Side-chain changes in an antibody Fv against toxin Y4kP

The target is toxin Y4kP from Gammaproteobacteria, with this sequence: MLIFWLEAAELDAIEILEYIAQDNITAAYGVYEAIQQQVNHLAEHPKLGRIRRVKGTRELVISGTPYIVAYRVMGEIIQILRILHGAQKWERQFLS

The starting Fv, numbered sequentially along each chain, is: VH: QITLKESGPTLVKPTQTLTLTCTVSGFSVAIKSVHWIRQPPGKALEWLGVIHRDGKKRYNAAFMSRLTITKDNSKNQVVLTMNNMDPVDTATYYCARLLGWPSGFGYWGQGTLVTVSS VL: DIQMTQSPSSLSASVGDRVTITCKASQDIFIFLAWYQQKPGKAPKLLIYDASKLQTGVPDRFSGSGYGTDFTFTISSLQPEDIATYFCQQYIFYPPTFGQGTKLEIK

This is the structural model for those sequences.
Amino acid sequence: MLIFWLEAAELDAIEILEYIAQDNITAAYGVYEAIQQQVNHLAEHPKLGRIRRVKGTRELVISGTPYIVAYRVMGEIIQILRILHGAQKWERQFLS
Amino acid sequence: QITLKESGPTLVKPTQTLTLTCTVSGFSVAIKSVHWIRQPPGKALEWLGVIHRDGKKRYNAAFMSRLTITKDNSKNQVVLTMNNMDPVDTATYYCARLLGWPSGFGYWGQGTLVTVSS
Amino acid sequence: DIQMTQSPSSLSASVGDRVTITCKASQDIFIFLAWYQQKPGKAPKLLIYDASKLQTGVPDRFSGSGYGTDFTFTISSLQPEDIATYFCQQYIFYPPTFGQGTKLEIK
Repeated sequence: MLIFWLEAAELDAIEILEYIAQDNITAAYGVYEAIQQQVNHLAEHPKLGRIRRVKGTRELVISGTPYIVAYRVMGEIIQILRILHGAQKWERQFLS
Repeated sequence: QITLKESGPTLVKPTQTLTLTCTVSGFSVAIKSVHWIRQPPGKALEWLGVIHRDGKKRYNAAFMSRLTITKDNSKNQVVLTMNNMDPVDTATYYCARLLGWPSGFGYWGQGTLVTVSS
Repeated sequence: DIQMTQSPSSLSASVGDRVTITCKASQDIFIFLAWYQQKPGKAPKLLIYDASKLQTGVPDRFSGSGYGTDFTFTISSLQPEDIATYFCQQYIFYPPTFGQGTKLEIK
């Protein structure tokens, strides 16, 4: 399956990496690599993330980080919607 | 085919306001961010700022006090406004888009030379 | 702001030569570095991103390596069409910043 990043998720990633890198560039790389590797697993395992209250969306917990990737499966495409810190509330912005 | 094209005046007098328009095709400014970058003659590129899909902006602190970036989603245009122009602001101005994340700028306009002189 | 310093500032080489350009960041940027080619009067063209990944459509004689603060760009066998200015850019810290460039000429 193809993985498609919505810009909101790309911006989340950029902001997270810049924030971490200011204090620890090695930790920023670790988060970058963990997100890339674990999101790429969705291409073969699209239902790996748990179902969420927002209809049609799933959450993938990124092991080794406090981050969660919100995504949805649309036919042959997996859309990466947002990257959130694990304590954040869901926002309706995922759907826009 | 993704294209960006800068348009606006090529000559501006000191203290005047520069307004440049980036007209985009092949993607929508409602869903992708557009950046402004300039290059003074013979010098390095300088990043000016970005406007995101949701209208949020981020500016280089060096230009922040006189820089505004806006957009019109219906026209697929991004507008740069820079107040109080000075001869040191003479440069080629580009609009650009990232290739993806994290990455460099994969798509550039042709650029427009803006000369600031009396 | 992160300063990107290139070496050399200009360079003359013969067709078929191996050309090496270096870029140094004033602080650790890990792999978040791009290389561009710019010909006179033209917009920059992205060649390499993430320090070593070749952009689609770019000839494989171009390559990049490095991490942290020290990066290298290489043309394995210089061609006449490679006359240009080359520069690096970091994209992990705002503002994104660019090297001053290396002007490459044919002997």

All structures and binding effects described here are computed, and only experiments could confirm them.

The first trial makes the change VH W101E in the starting design, which is the initial parent. VH Trp101, in CDR-H3, lies against target Trp5, Glu10, Ala13, Ile14, Leu17 and Tyr32. The variant is predicted to bind far more weakly, and the change is dropped. It has no reliable modelled pose, so its contacts are unknown. A likely reason is that glutamate removes a broad nonpolar surface and brings a negative charge into a mostly hydrophobic patch, close to the like charge of target Glu10.

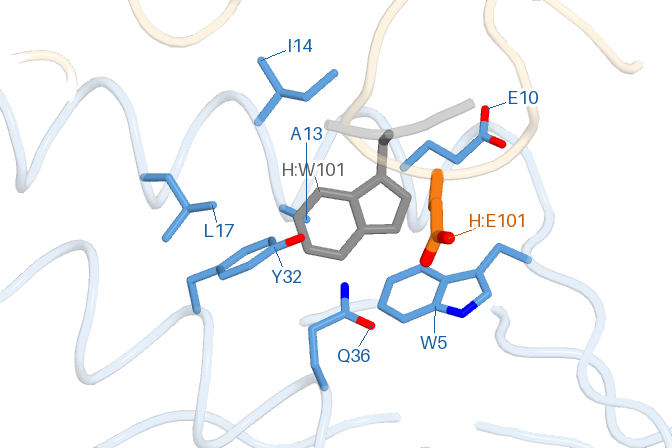
VH W101E, with the old side chain in gray, the new one in orange, and target residues including Trp5, Glu10, Ile14 and Tyr32 in blue. Each close-up shows one of several predicted models, with close polar atoms joined by dashes; the text goes by what most predictions agree on, which may be fewer bonds.

Next, VL F32M replaces a CDR-L1 phenylalanine that rests against target Tyr32. This Fv is predicted to bind more weakly than the parent, so the phenylalanine stays. The variant cannot be placed on the target with confidence. Methionine is also hydrophobic, but its flexible chain may be a poor substitute for a flat, rigid ring beside an aromatic partner.

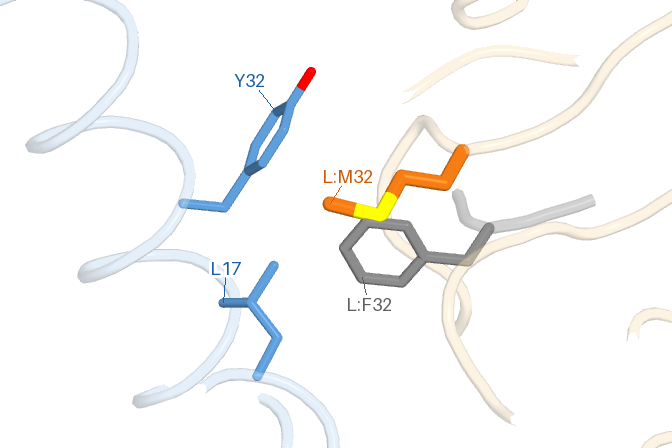
VL F32M beside target Leu17 and Tyr32.

The change VH W101F puts a smaller aromatic ring in place of the tryptophan that spans the target patch around Trp5, Ile14 and Tyr32. The prediction is that the variant binds more weakly, and the parent is retained. Again the pose is too uncertain to read. Keeping a hydrophobic ring costs less than introducing glutamate, but this parent may depend on the larger surface of tryptophan.

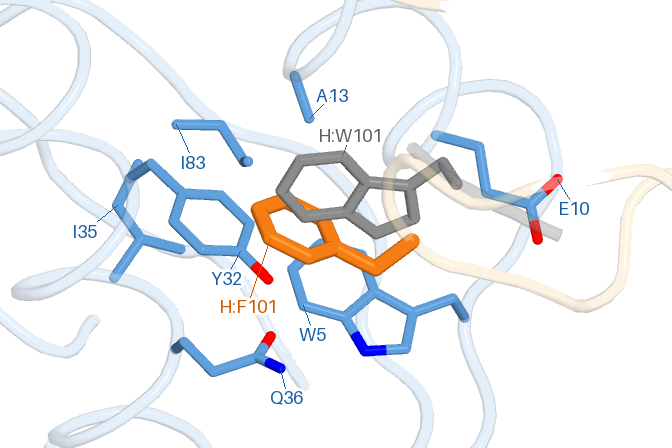
VH W101F among target residues including Trp5, Glu10, Ala13, Tyr32 and Ile35.

In CDR-L3, VL F93L changes a phenylalanine that contacts target Ala21 and Gln22. With leucine, the Fv is predicted to bind more weakly, and the change is set aside. No dependable pose emerges, so it is only an inference that a branched side chain covers this stretch of target helix less well than a flat ring.

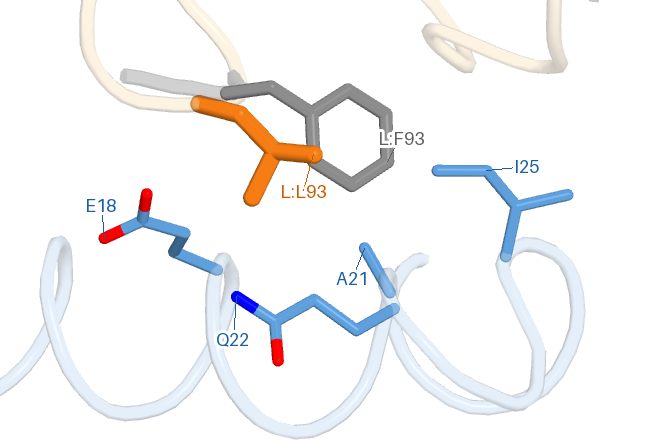
VL F93L, laid onto the parent's pose, with target Glu18, Ala21, Gln22 and Ile25.

The following trial, VL F30A, cuts a CDR-L1 side chain back to a methyl group. In the parent, VL Phe30 touches target Ile25 and Tyr29. The variant is predicted to bind far more tightly and becomes the new parent. VL Ala30 still reaches both target residues, and contacts appear elsewhere: VL Ile31 meets target Tyr29, VH Trp101 meets target Ile35, and VH Pro102 meets target Leu17. A backbone hydrogen bond between VH Lys32 and target Glu7 is lost. The ring was probably too bulky for this spot, and removing it seems to let both chains settle against the target. A residue can make contacts of its own while hindering those of its neighbours.

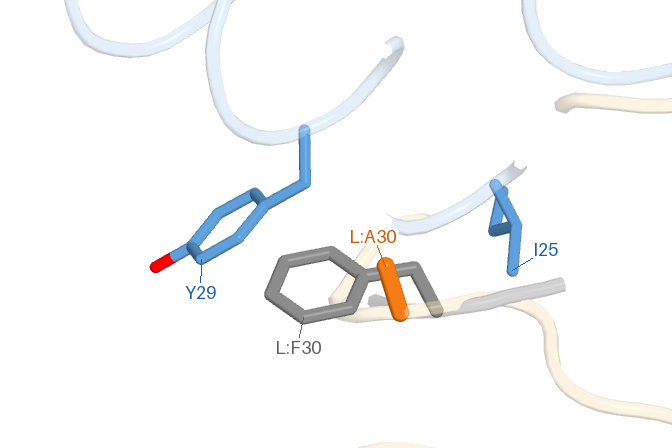
VL F30A facing target Ile25 and Tyr29.

On this parent, VL F93Y adds a hydroxyl to the CDR-L3 ring that now sits against target Ala21. Predicted binding is essentially unchanged, and phenylalanine is kept. The tyrosine preserves the contact and forms a hydrogen bond to the backbone of target Ala21, while VH Pro102 loses touch with target Leu17. A new hydrogen bond need not bring a net gain, perhaps because both partners must give up bonds to water to make it.

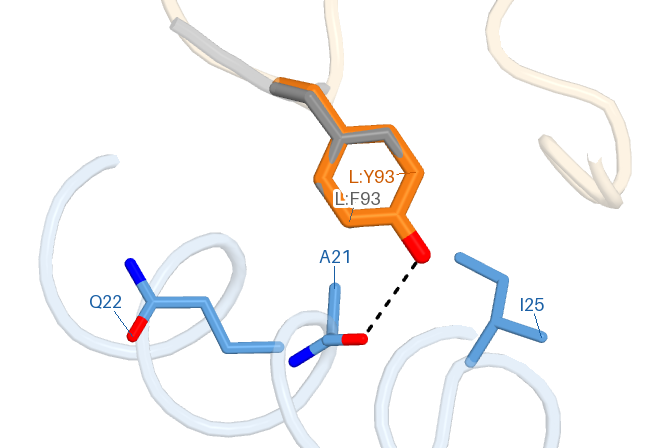
VL F93Y with target Ala21, Gln22 and Ile25.

VH I31E changes a CDR-H1 isoleucine that only grazes target Glu7. The resulting Fv is predicted to bind more tightly, and the change is carried forward alongside VL F30A. The glutamate likewise makes little contact with target Glu7. Farther away, VL Phe32 gains a contact with target Leu17 and VH Pro102 loses its own. These contacts do not explain the improvement, although a polar residue may simply suit a loop position that the target leaves largely uncovered.

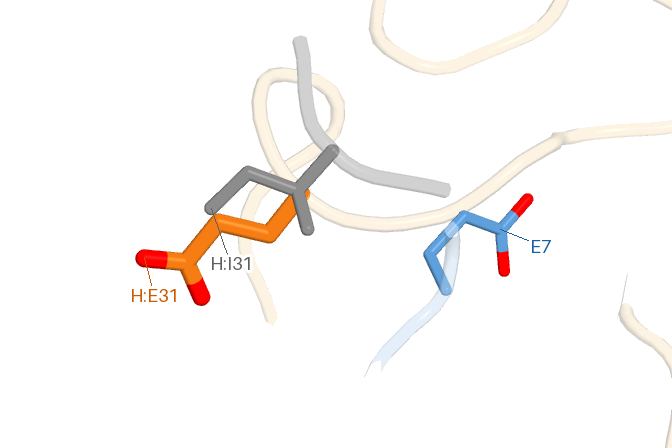
VH I31E near target Glu7.

At the adjacent position, VH K32Y replaces a lysine that forms a salt bridge with target Glu10 in the current parent. The variant is predicted to bind about as tightly as before, so the lysine remains. The new tyrosine leans against target Glu7 and cannot make the salt bridge. Either the new packing offsets the loss, or the charge pair contributes little, as is common where water can reach it.

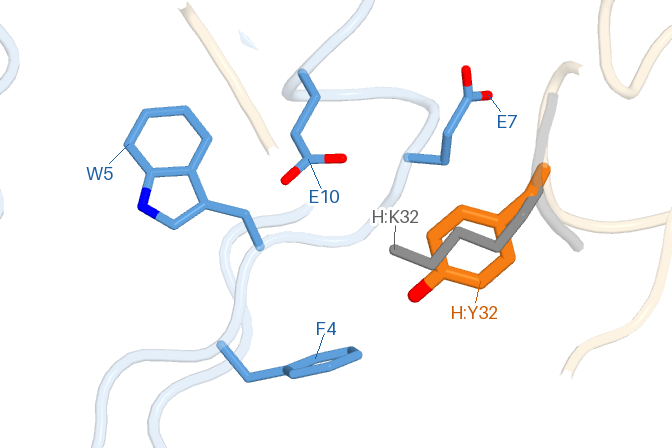
VH K32Y with target Phe4, Trp5, Glu7 and Glu10.

The change VL I92K concerns a CDR-L3 isoleucine nestled among target Leu17, Ala21 and Ile25. Here the Fv is predicted to bind far more weakly, and the parent stands. The variant has no trustworthy pose from which to read new contacts. Because the isoleucine's partners are all nonpolar, a lysine in its place would probably have to shed water without finding an opposite charge in return.

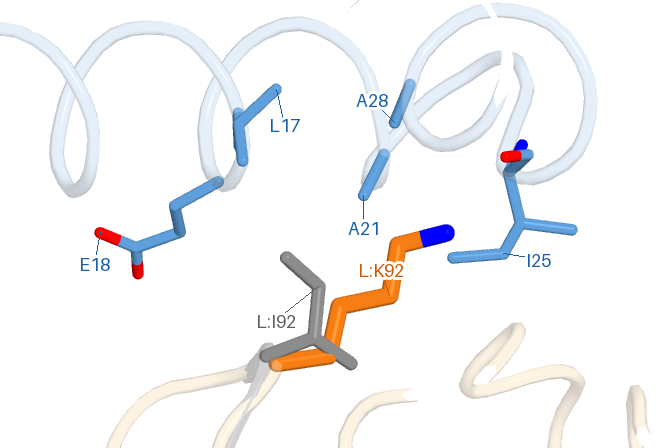
VL I92K, laid onto the parent's pose, with target Leu17, Glu18, Ala21, Ile25 and Ala28.

In CDR-H2, VH R53Y replaces an arginine that lies against target Glu7. The tyrosine variant is predicted to bind more tightly and takes over as the parent. VH Tyr53 keeps the contact with target Glu7 and extends to target Ala8. Meanwhile, VH Lys32 loses its salt bridge to target Glu10, and VH Trp101 no longer touches target Gln36. The ring plausibly fits this part of the helix better than arginine does. That the gain comes despite a broken salt bridge also suggests that this charge pair matters little.

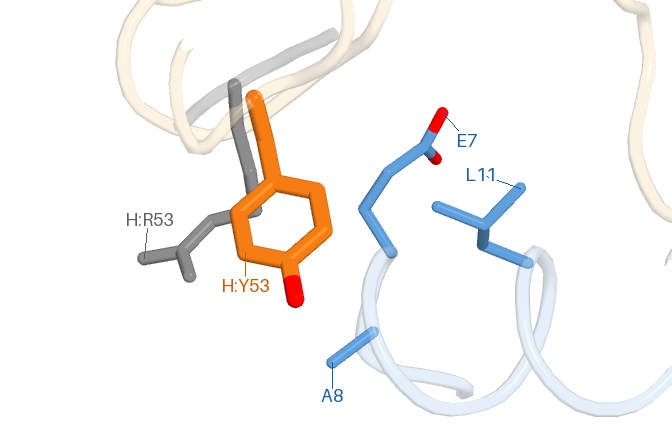
VH R53Y alongside target Glu7, Ala8 and Leu11.

VL F32Y adds a hydroxyl to the CDR-L1 phenylalanine, which by now contacts target Leu17, Ile25, Tyr29 and Tyr32. With this change the Fv is predicted to bind far more weakly, so it is not adopted. Of those partners, the new tyrosine keeps only target Tyr32. VL Tyr94 also loses target Ile14, though VH Trp101 regains target Gln36. The site appears to have neither room nor a hydrogen-bond partner for the hydroxyl. Together with the methionine trial, this points to a need for the particular shape and nonpolar character of phenylalanine.

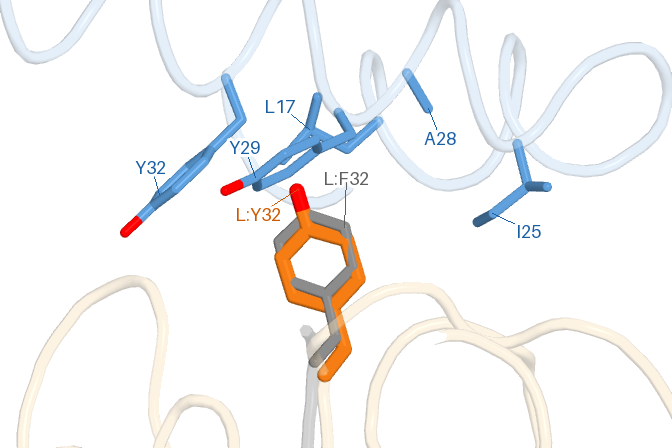
VL F32Y among target Leu17, Ile25, Ala28, Tyr29 and Tyr32.

Nearby, VL A30I enlarges the alanine that touches target Ile25 and Tyr29. Compared with the parent, this variant is predicted to bind more weakly, and alanine is retained. Isoleucine reaches the same target residues, but VL Phe32 loses contact with both, and VL Ile92 loses target Ile25. VH Trp101 picks up target Gln36. As with phenylalanine at this position, extra bulk seems to hold the neighbouring side chains away from the target.

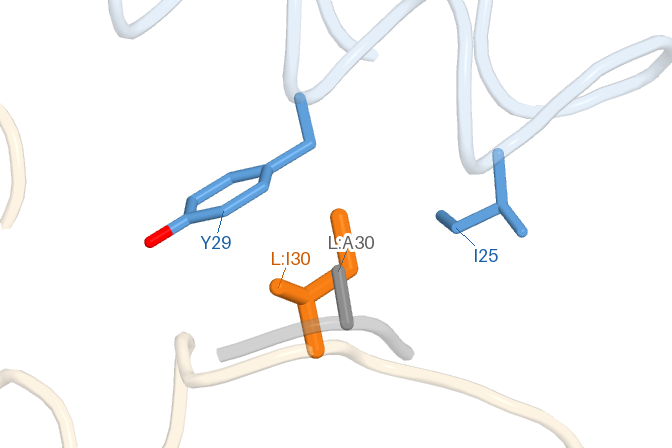
VL A30I facing target Ile25 and Tyr29.

The trial of VH E31H returns to the CDR-H1 glutamate that just brushes target Glu7. Predicted binding stays about level, and the parent keeps glutamate. Histidine is equally marginal in its contact with target Glu7, and VL Tyr94 loses its contact with target Ile14. The earlier gain here therefore seems not to require a negative charge, and may owe more to exchanging isoleucine for something polar.

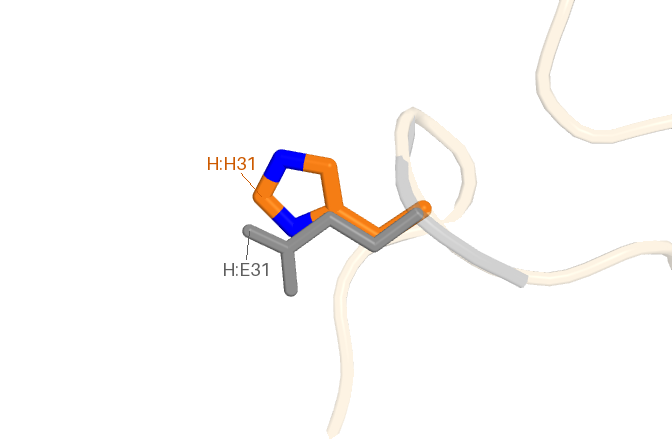
VH E31H, with no target residue close enough to be drawn.

VH W101F is now tried on the current parent, where the tryptophan contacts target Trp5, Glu10, Ala13, Ile14, Leu17, Tyr32 and Ile35. The two designs are predicted to bind about equally well, and tryptophan stays. Phenylalanine covers nearly the same patch, trading target Ile35 for Gln36, while VL Asp50 gains packing against target Tyr32. The same change was predicted to weaken the starting design, so its effect depends on context. Better packing elsewhere may have made the interface less reliant on the larger ring.

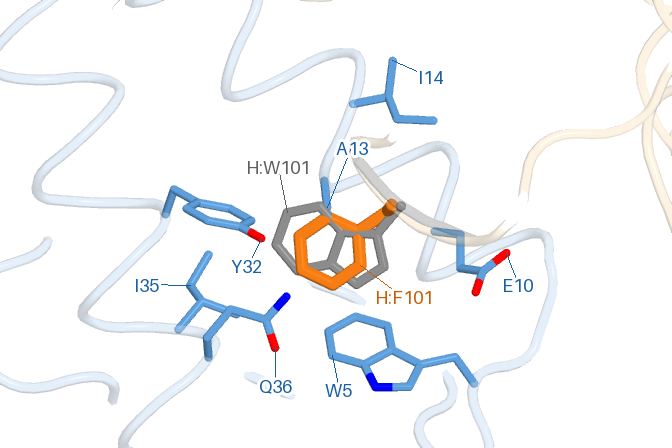
VH W101F with target Trp5, Glu10, Ala13, Ile14, Tyr32, Ile35 and Gln36.

With VH W101I, a branched aliphatic side chain replaces the same tryptophan and its broad contact with that patch. The variant is predicted to bind much as the parent does and is not carried forward. Isoleucine keeps target Trp5, Glu10, Ala13 and Ile14 but falls short of Leu17, Tyr32 and Ile35. Other residues may make up the difference, since VH Pro102 now touches target Leu17 and VL Asp50 packs against target Tyr32.

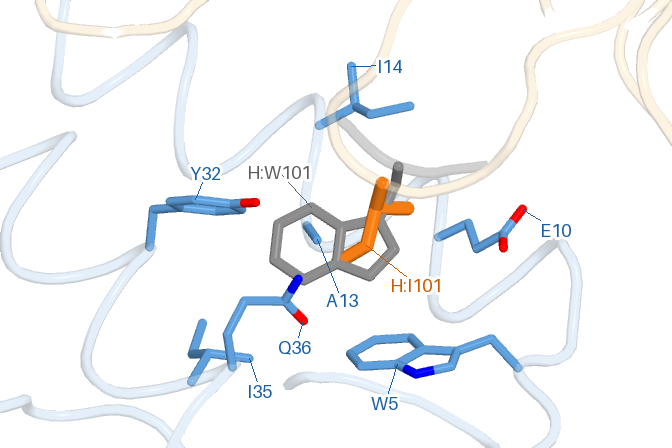
VH W101I among target residues including Trp5, Glu10, Ala13, Ile14 and Tyr32.

One position along CDR-H3, VH P102M replaces a proline that rests on target Tyr32. No appreciable shift in binding is predicted, so proline remains. Methionine reaches target Ile14 and Leu17 as well as Tyr32, and VL Asp50 again packs against target Tyr32. The added contact may be balanced by the cost of ordering a flexible side chain and of losing proline's restraint on the loop.

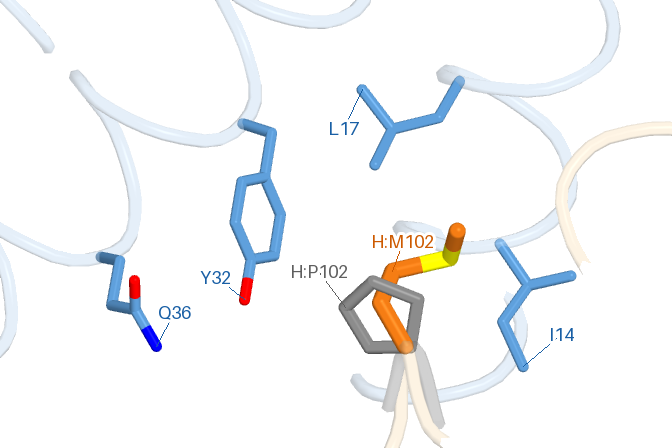
VH P102M with target Ile14, Leu17, Tyr32 and Gln36.

VH W101Y swaps in a phenol ring for the tryptophan that stretches from target Trp5 across to Tyr32 and Ile35. This Fv is predicted to bind about as tightly as the parent, which is left unchanged. Tyrosine touches target Trp5, Glu10, Ala13, Leu17 and Tyr32 but not Ile14 or Ile35, and VL Asp50 adds packing against target Tyr32. In this parent, the position seems to accept several sizeable, mostly nonpolar side chains.

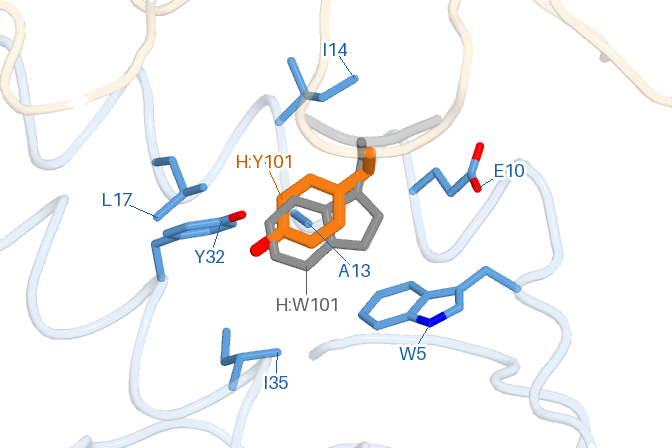
VH W101Y with target Trp5, Glu10, Ala13, Ile14, Leu17, Tyr32 and Ile35.

The best design of the series carries VL F30A, VH I31E and VH R53Y. It is predicted to bind far more tightly than the starting Fv, and its interface is modelled with confidence. Its sequence is: VH: QITLKESGPTLVKPTQTLTLTCTVSGFSVAEKSVHWIRQPPGKALEWLGVIHYDGKKRYNAAFMSRLTITKDNSKNQVVLTMNNMDPVDTATYYCARLLGWPSGFGYWGQGTLVTVSS VL: DIQMTQSPSSLSASVGDRVTITCKASQDIAIFLAWYQQKPGKAPKLLIYDASKLQTGVPDRFSGSGYGTDFTFTISSLQPEDIATYFCQQYIFYPPTFGQGTKLEIK

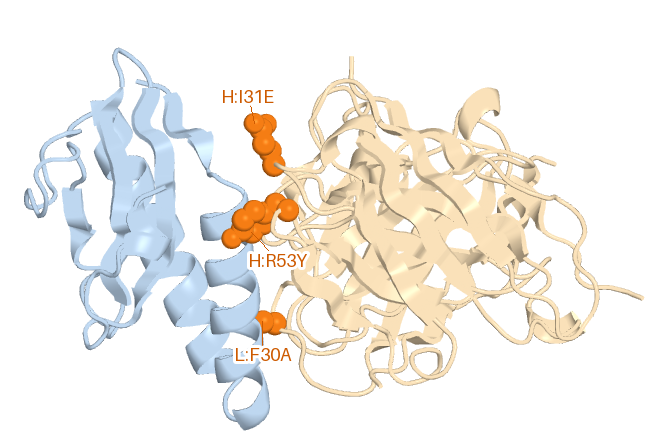
The whole final complex, with the target in pale blue, the Fv in pale orange, and the side chains from VL F30A, VH I31E and VH R53Y as orange spheres.

Against this target, the predictions favor closely fitted nonpolar packing on the helical surface formed by target Leu17, Ala21, Ile25, Tyr29 and Tyr32. VL Phe32 and VL Ile92 carry much of it, and they seem to fit best with a small residue, alanine, at VL position 30. VL position 93 prefers an aromatic ring, phenylalanine or tyrosine, against target Ala21. VH position 101 calls for a sizeable hydrophobic side chain over target Trp5, Glu10 and Ala13. Tryptophan is the safest choice there, although phenylalanine, isoleucine and tyrosine match it once the other changes are in place.

Near target Glu7 and Ala8, the predictions favor tyrosine over arginine at VH position 53, and a polar residue over isoleucine at VH position 31. The final model also retains hydrogen bonds from VH Ser33 to target Glu7 and from VL Asp50 to target Tyr32, plus a salt bridge from VH Arg58 to target Glu18, though no trial tests their worth. The predictions argue against bulk at VL position 30, methionine or tyrosine at VL position 32, leucine at VL position 93, and charges in the hydrophobic patches, such as lysine at VL position 92 or glutamate at VH position 101. An extra contact or hydrogen bond alone does not ensure tighter predicted binding, so each side chain is best judged also by how it lets its neighbours pack.